The target is a spermine/spermidine acetyltransferase from Oscillospiraceae. Its site is a patch of helices and loops near the N-terminus, where arginines surround a small hydrophobic surface.

Target sequence: MDREIALRPVDEHNRAQVLALRVEKSQQSFIETTARCLQEAAELALWRPLAVCAGETVVGFCMYGLWEKEGPGGRLWMDRLLIDQRYQGRGYGRAALRAVLRRMADEYPRHRHIYLSLYRDNTAATALYQSLGFVFTGERDHKGEFLMRIDRAKVLAL

Starting minibinder, 87 residues: MAKKEKSISVDFDPEEDLGINVISLHDKNGNALVLEVVNGKKRLSVVEPGLPDVPGDLEDFKKAFEKIKDKLPKETVEKVEKVLASV

Backbone model:
Amino acid sequence: MDREIALRPVDEHNRAQVLALRVEKSQQSFIETTARCLQEAAELALWRPLAVCAGETVVGFCMYGLWEKEGPGGRLWMDRLLIDQRYQGRGYGRAALRAVLRRMADEYPRHRHIYLSLYRDNTAATALYQSLGFVFTGERDHKGEFLMRIDRAKVLAL
Amino acid sequence: MAKKEKSISVDFDPEEDLGINVISLHDKNGNALVLEVVNGKKRLSVVEPGLPDVPGDLEDFKKAFEKIKDKLPKETVEKVEKVLASV
Repeated sequence: MDREIALRPVDEHNRAQVLALRVEKSQQSFIETTARCLQEAAELALWRPLAVCAGETVVGFCMYGLWEKEGPGGRLWMDRLLIDQRYQGRGYGRAALRAVLRRMADEYPRHRHIYLSLYRDNTAATALYQSLGFVFTGERDHKGEFLMRIDRAKVLAL
Repeated sequence: MAKKEKSISVDFDPEEDLGINVISLHDKNGNALVLEVVNGKKRLSVVEPGLPDVPGDLEDFKKAFEKIKDKLPKETVEKVEKVLASV
């Protein structure tokens, strides 16, 4: 058992593994497929799609980006985080979230906040995000999802 | 007791509204044949956990699908066949 992970860019050697990632049917209403995420990243260079790897095994996927059109300086989004159903419950989600948040904070040192959105009834994701210091902002996005954010200072202290 | 040979399981997740179709044929060990079809262009890959993806052969995908298709929901079979006919 090893909770150490690496974040690797999606490339020709891991794309099919990323496309093959699956979540339980009960989670599919909360998570868009990796195929949709990779298409969005192909269309908009702002997105950073990453494979979550335990050693050489792709166990998950995450994607983040700076959406510059949201006010002065833009808003920094953690857009996707999923762990394949075969690997859930082993601490990979928390490890990936810590790693991607640190990567985002390092890449965008001038942005004080990192944002995400989620459906209200996604209680497992809410608990995970709150455990790392995310708080609800009181905002909703255009799809009605609730916004959460974390301060960069909290990310650097993780 | 000897266990029968494991059959390939199918995860199917087409995104036809985006012009993307992805079909993955998995076995119980996580090996997969992954067919990605985007706007008529296809890429077939062989996946083994812990190893880099390698190119696959569409005929191997078709054979694997035919082997298990009697075990799949009729709607799933129809969707897969629609994707295969588009290539």

The binder lays a sheet across this patch, with V22, V34 and V47 covering target L19 and A16. Around them, binder D11 and E36 form salt bridges with target R22 and R15, respectively, and binder E15 meets target T33 and R36. From a loop, binder D53 hydrogen bonds to the backbone of target R15, A16 and Q17 at the start of a helix. All structures and binding effects here are predictions, so they may be mistaken. Each candidate is made from, and compared with, the best design so far, called the template.

The first candidate carries S24M and K79Q, and predicted affinity falls. Binder S24 hydrogen bonds to target R22, whereas methionine only rests against A20 and R22, and the pose shifts. Since position 79 has no stable contact, the lost bond is the likelier cause.

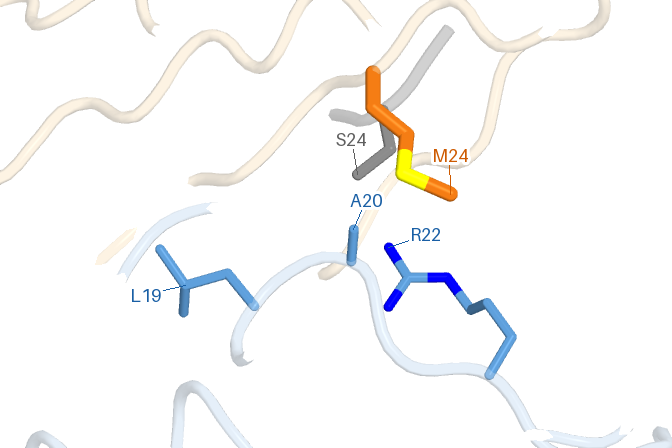
S24M beside target L19, A20 and R22, with the old side chain gray, the new one orange and the target residues blue. The close-ups each come from a single predicted structure, whose polar contacts are dashed; the text follows the consensus of the predictions, so the two can differ.

With D13Q, S45Y and V47S, predicted affinity falls steeply. In the template, binder D13 lies against target T33, S45 grazes target A16, and V47 covers target A16 and Q17. The candidate cannot be placed reliably, so lost hydrophobic cover and crowding by tyrosine are only possibilities.

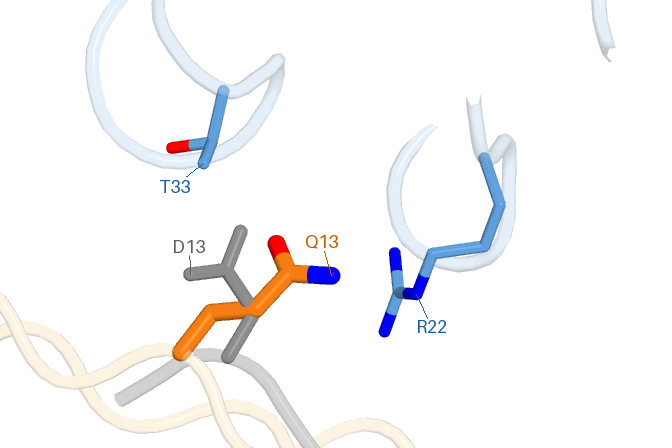
D13Q laid onto the template's pose, near target R22 and T33.

The pair E15D and V34N is computed to be strongly unfavorable, and no dependable pose emerges. Aspartate may be too short to keep the hydrogen bond to target T33, while asparagine puts a polar amide where valine met the methyl group of target A16.

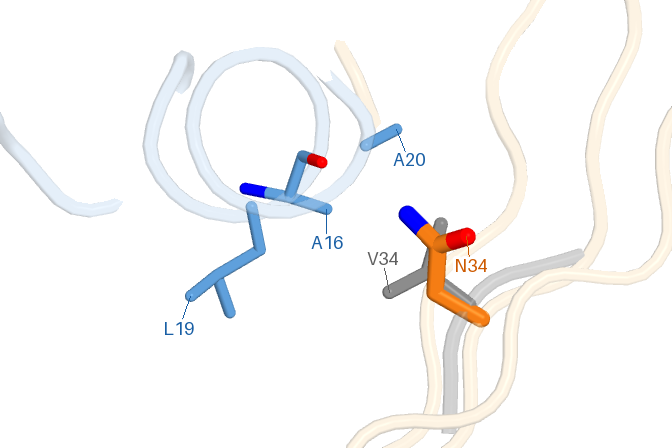
V34N overlaid on the template's pose, with target A16, L19 and A20.

Next come E36D and S45Q, for which predicted affinity falls sharply. Binder E36 both pairs with target R15 and lies along target L19, and a shorter acid might do neither. Glutamine also adds bulk beside target A16, though the pose is too uncertain to check either idea.

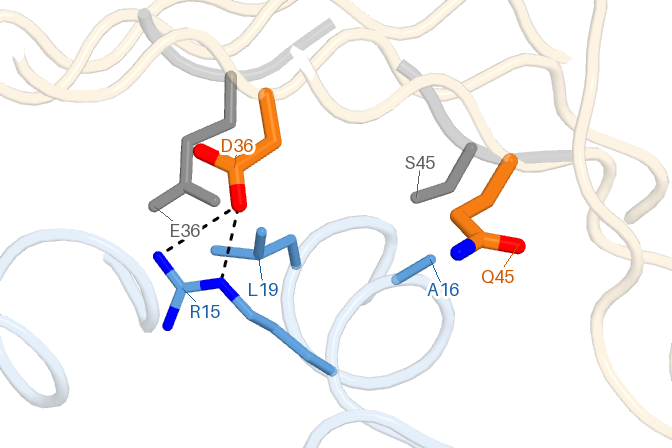
E36D and S45Q with target R15, A16 and L19.

Combining V38Y with D53A brings a large fall in predicted affinity. Binder V38 has no lasting contact, but alanine removes the carboxylate that caps the target helix, where exposed backbone amides suit a negative charge. That loss is the likelier explanation, although the candidate has no reliable pose.

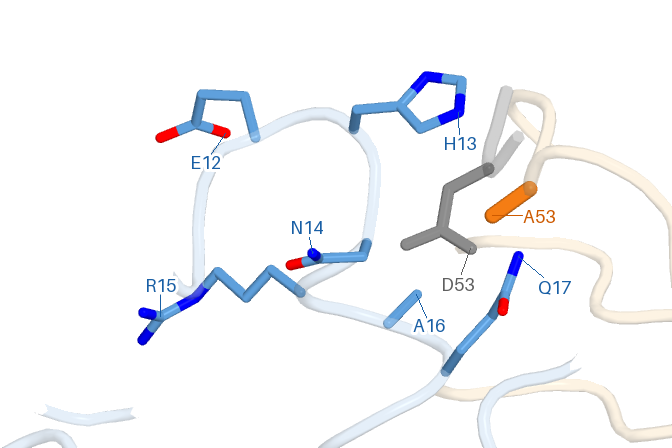
D53A beside target residues E12 through Q17.

E5M and N39K follow, and predicted affinity rises. Both sit in binder loops and make no steady contact before or after, so the contacts do not explain the gain. This candidate becomes the template.

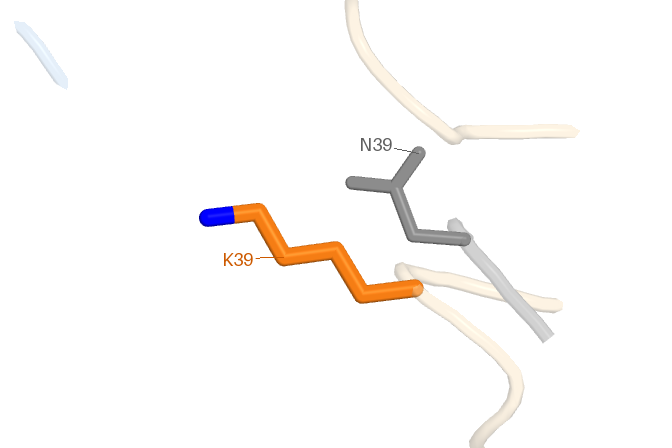
N39K, with no target residue near enough to draw.

Together, V34D, E36W and V47S are computed to be highly unfavorable. They replace both valines over target A16 with polar residues and remove the acid paired with target R15. Any of these losses could account for the result, and the binder's placement becomes uncertain.

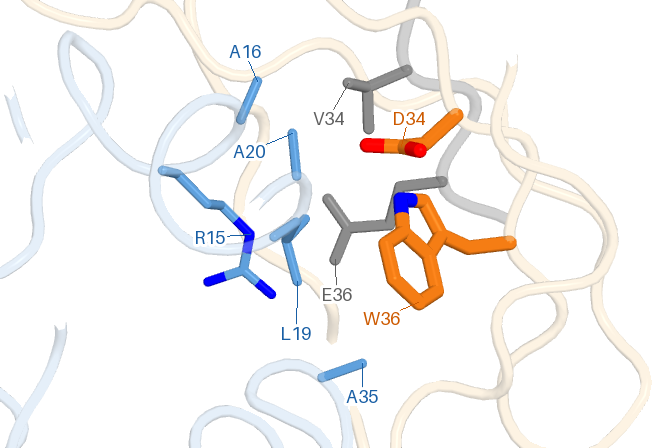
E36W and V34D laid onto the template's pose, near target R15, A16 and L19.

When S7F and S9E are introduced, predicted affinity rises. In the template, binder S7 hydrogen bonds to target R22 and S9 rests against it. F7 gives up its contact, but E9 forms a salt bridge with that arginine, and binder D11 leaves target T33 to pair with it too. Binder E15 also recovers its contacts with target T33 and R36. Better charge pairing plausibly drives the gain, and both mutations are carried forward.

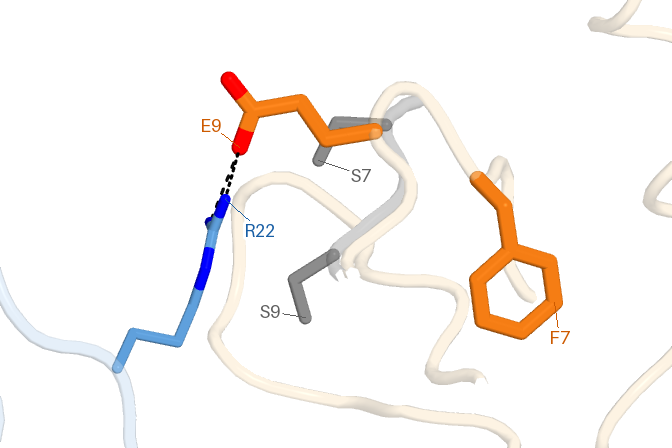
S9E and S7F near target R22, with the old binder laid onto the new pose.

For E15I, E36R and P52A, predicted affinity falls far below the template's. Isoleucine cannot reproduce the glutamate's polar bonds to target T33 and R36, the new arginine would face target R15, and alanine removes the ring resting on target H13. Charge repulsion is a reasonable suspect, but there is no trustworthy pose to examine.

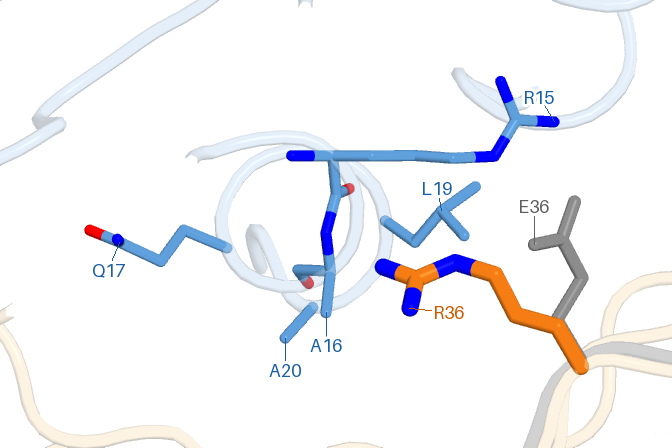
E36R on the template's pose, near target R15, A16 and L19.

A candidate with D11T and D53Q is computed to be very unfavorable. Threonine gives up the salt bridge to target R22. Glutamine still reaches the target backbone, but the bonds to target H13 and R15 disappear, as do the contacts of neighboring binder L51 and P52. Either lost charge could matter.

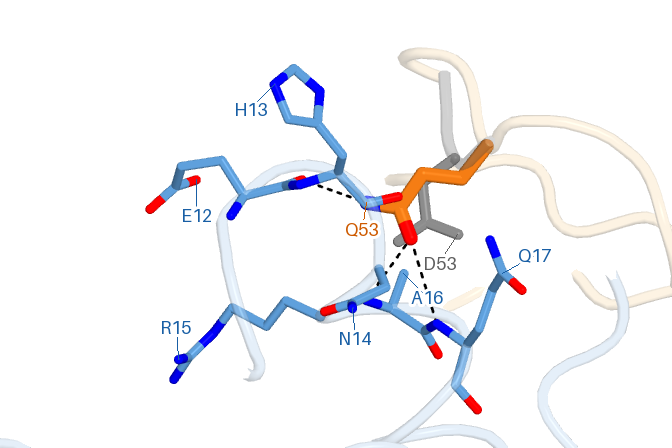
D53Q with target residues E12 through Q17.

D13S paired with E36R makes predicted affinity fall heavily. Binder D13 only brushes target L19 and T33, so suspicion rests mainly on the charge reversal opposite target R15. Again, the binder finds no convincing placement.

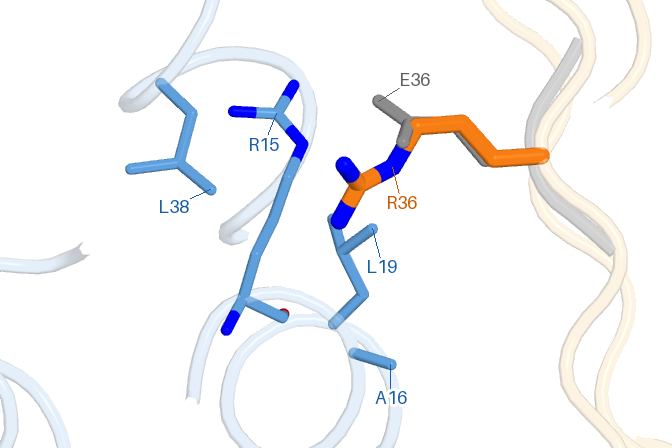
E36R superposed on the template's pose, with target R15, A16, L19 and L38.

The combination of D13K, P14S and K42P is computed to be favorable. Where aspartate made only glancing contact, lysine hydrogen bonds to the backbone of target L19 and L21 and lies against T33. Its long, positive side chain suits backbone carbonyls, which may outweigh binder D11 losing its salt bridge to target R22. Binder positions 14 and 42 have no steady contact, though they could affect the sheet's shape. All three mutations enter the template.

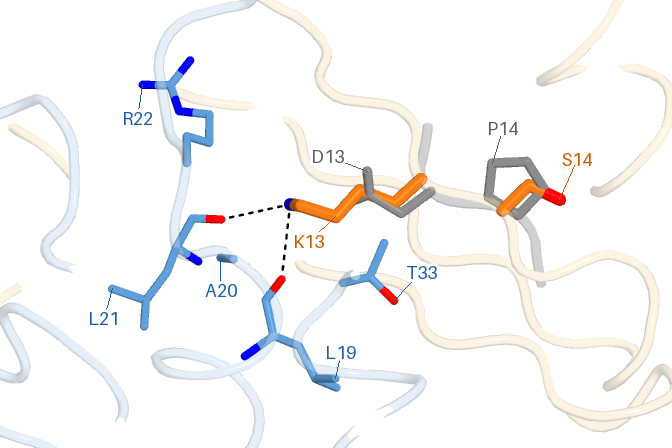
D13K and P14S near target L19, L21, R22 and T33.

With G50L and D53E, predicted affinity falls a long way. Leucine loses the backbone hydrogen bond that glycine made to target T57. Glutamate keeps the charge at position 53 but loses the bonds to target H13 and R15, and binder L51 and P52 lose their contacts. Either larger side chain may displace the loop.

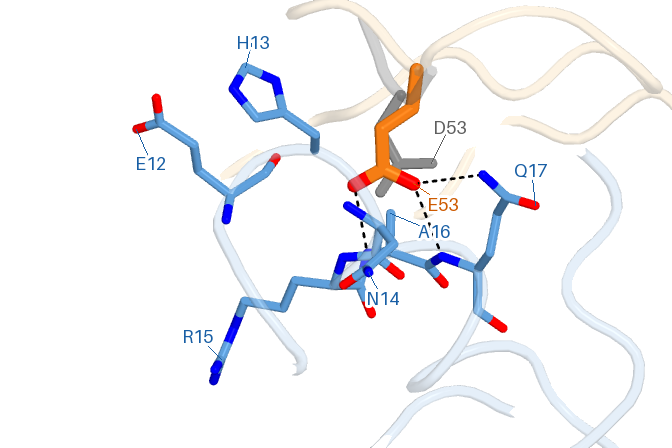
D53E against target residues E12 through Q17.

D53E appears again with E15K and L18I, a set computed to be strongly unfavorable. Binder I18 keeps leucine's contacts, while K15 still touches target T33 and R36 but has neither the hydrogen bond nor the salt bridge. Binder E53 caps the helix, yet the loop's own backbone bonds to target H13 and Q17 are lost again, suggesting that glutamate is too long here.

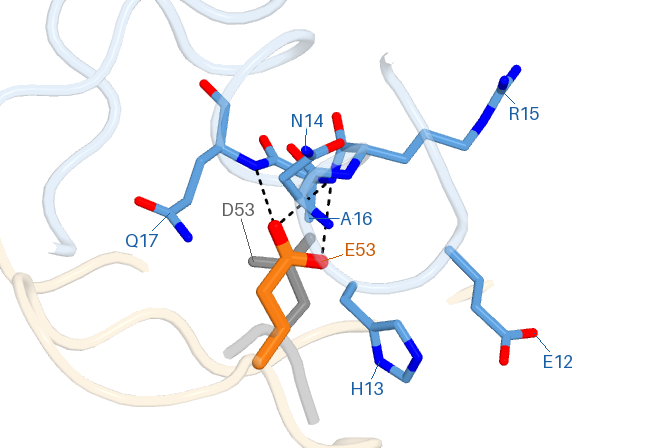
D53E in this candidate, beside target E12 through Q17.

Predicted affinity also has to be judged for E15Q and L18A, and it falls. Glutamine stays against target R36 but loses the salt bridge and the bond to target T33. Alanine scarcely reaches target R36 and Q39, which leucine covered. Both charge pairing and packing probably contribute.

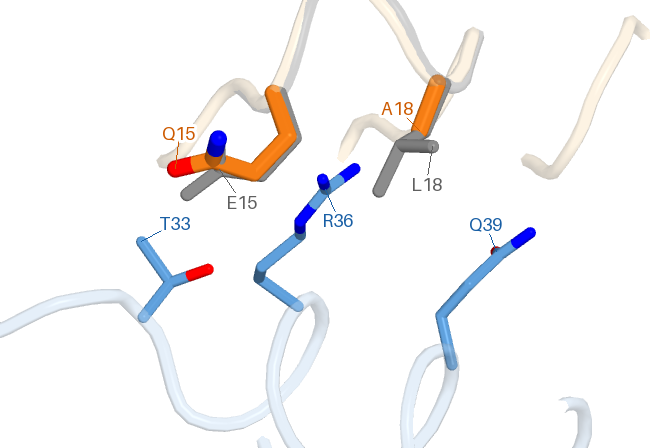
E15Q and L18A with target T33, R36 and Q39.

E36D, now alongside P49L, is computed to be highly unfavorable. Binder P49 only skims target T57, whereas E36 engages target R15 and L19. Neither candidate with E36D has a reliable pose, which hints that reach matters as well as charge.

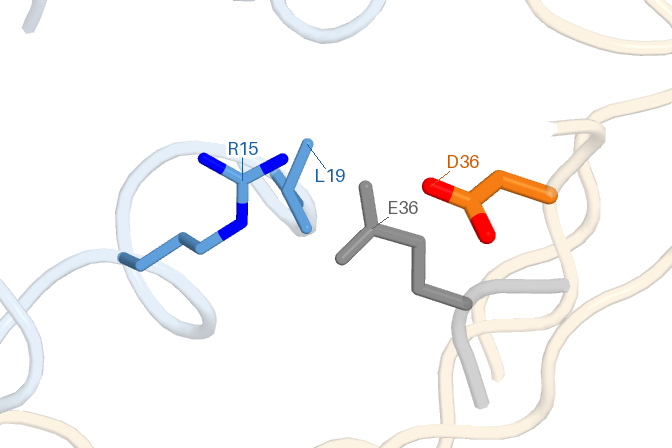
E36D laid onto the template's pose, next to target R15 and L19.

After E9R and G50Y, predicted affinity falls sharply. Arginine would turn the salt bridge with target R22 into a repulsion, and tyrosine may distort the loop where glycine bonds to target T57. The pose is too uncertain to separate these effects.

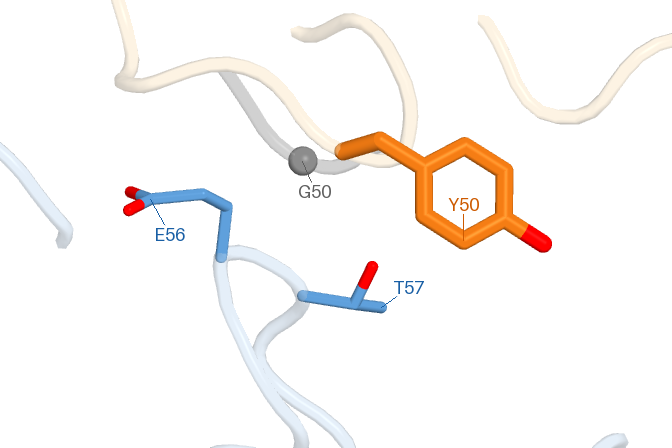
G50Y near target E56 and T57.

The best design is therefore the template carrying E5M, S7F, S9E, D13K, P14S, N39K and K42P. Its interface is modelled with confidence, and its predicted affinity is far above that of the start.

Final sequence: MAKKMKFIEVDFKSEEDLGINVISLHDKNGNALVLEVVKGKPRLSVVEPGLPDVPGDLEDFKKAFEKIKDKLPKETVEKVEKVLASV

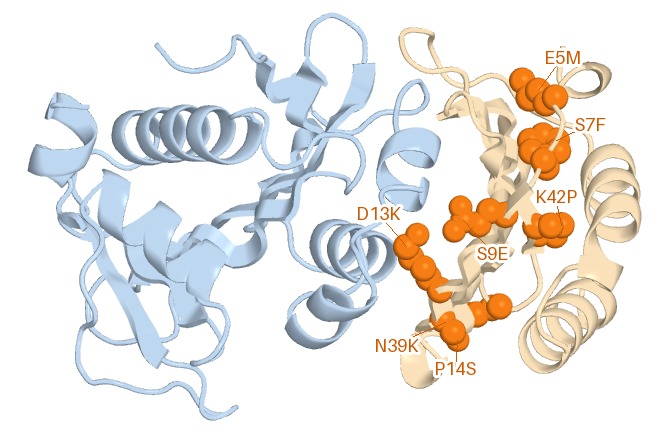
The final complex, with the target pale blue, the binder pale orange and side chains that differ from the start as orange spheres.

The predictions favor a binder that meets this target's arginines with glutamates: binder E9 for target R22, binder E15 for target R36 and T33, and binder E36 for target R15. Between them, they favor valines at binder positions 22, 34 and 47 over target L19 and A16, with binder L18 and I20 against target Q39 and a lysine at position 13 reaching the target backbone. In the loop, they favor keeping G50 and having aspartate at 53 to cap the target helix. They argue against reversing, neutralizing or shortening the glutamates, making the hydrophobic center polar, or enlarging positions 50 and 53. Because the mutations always come in groups, each of these preferences remains an inference.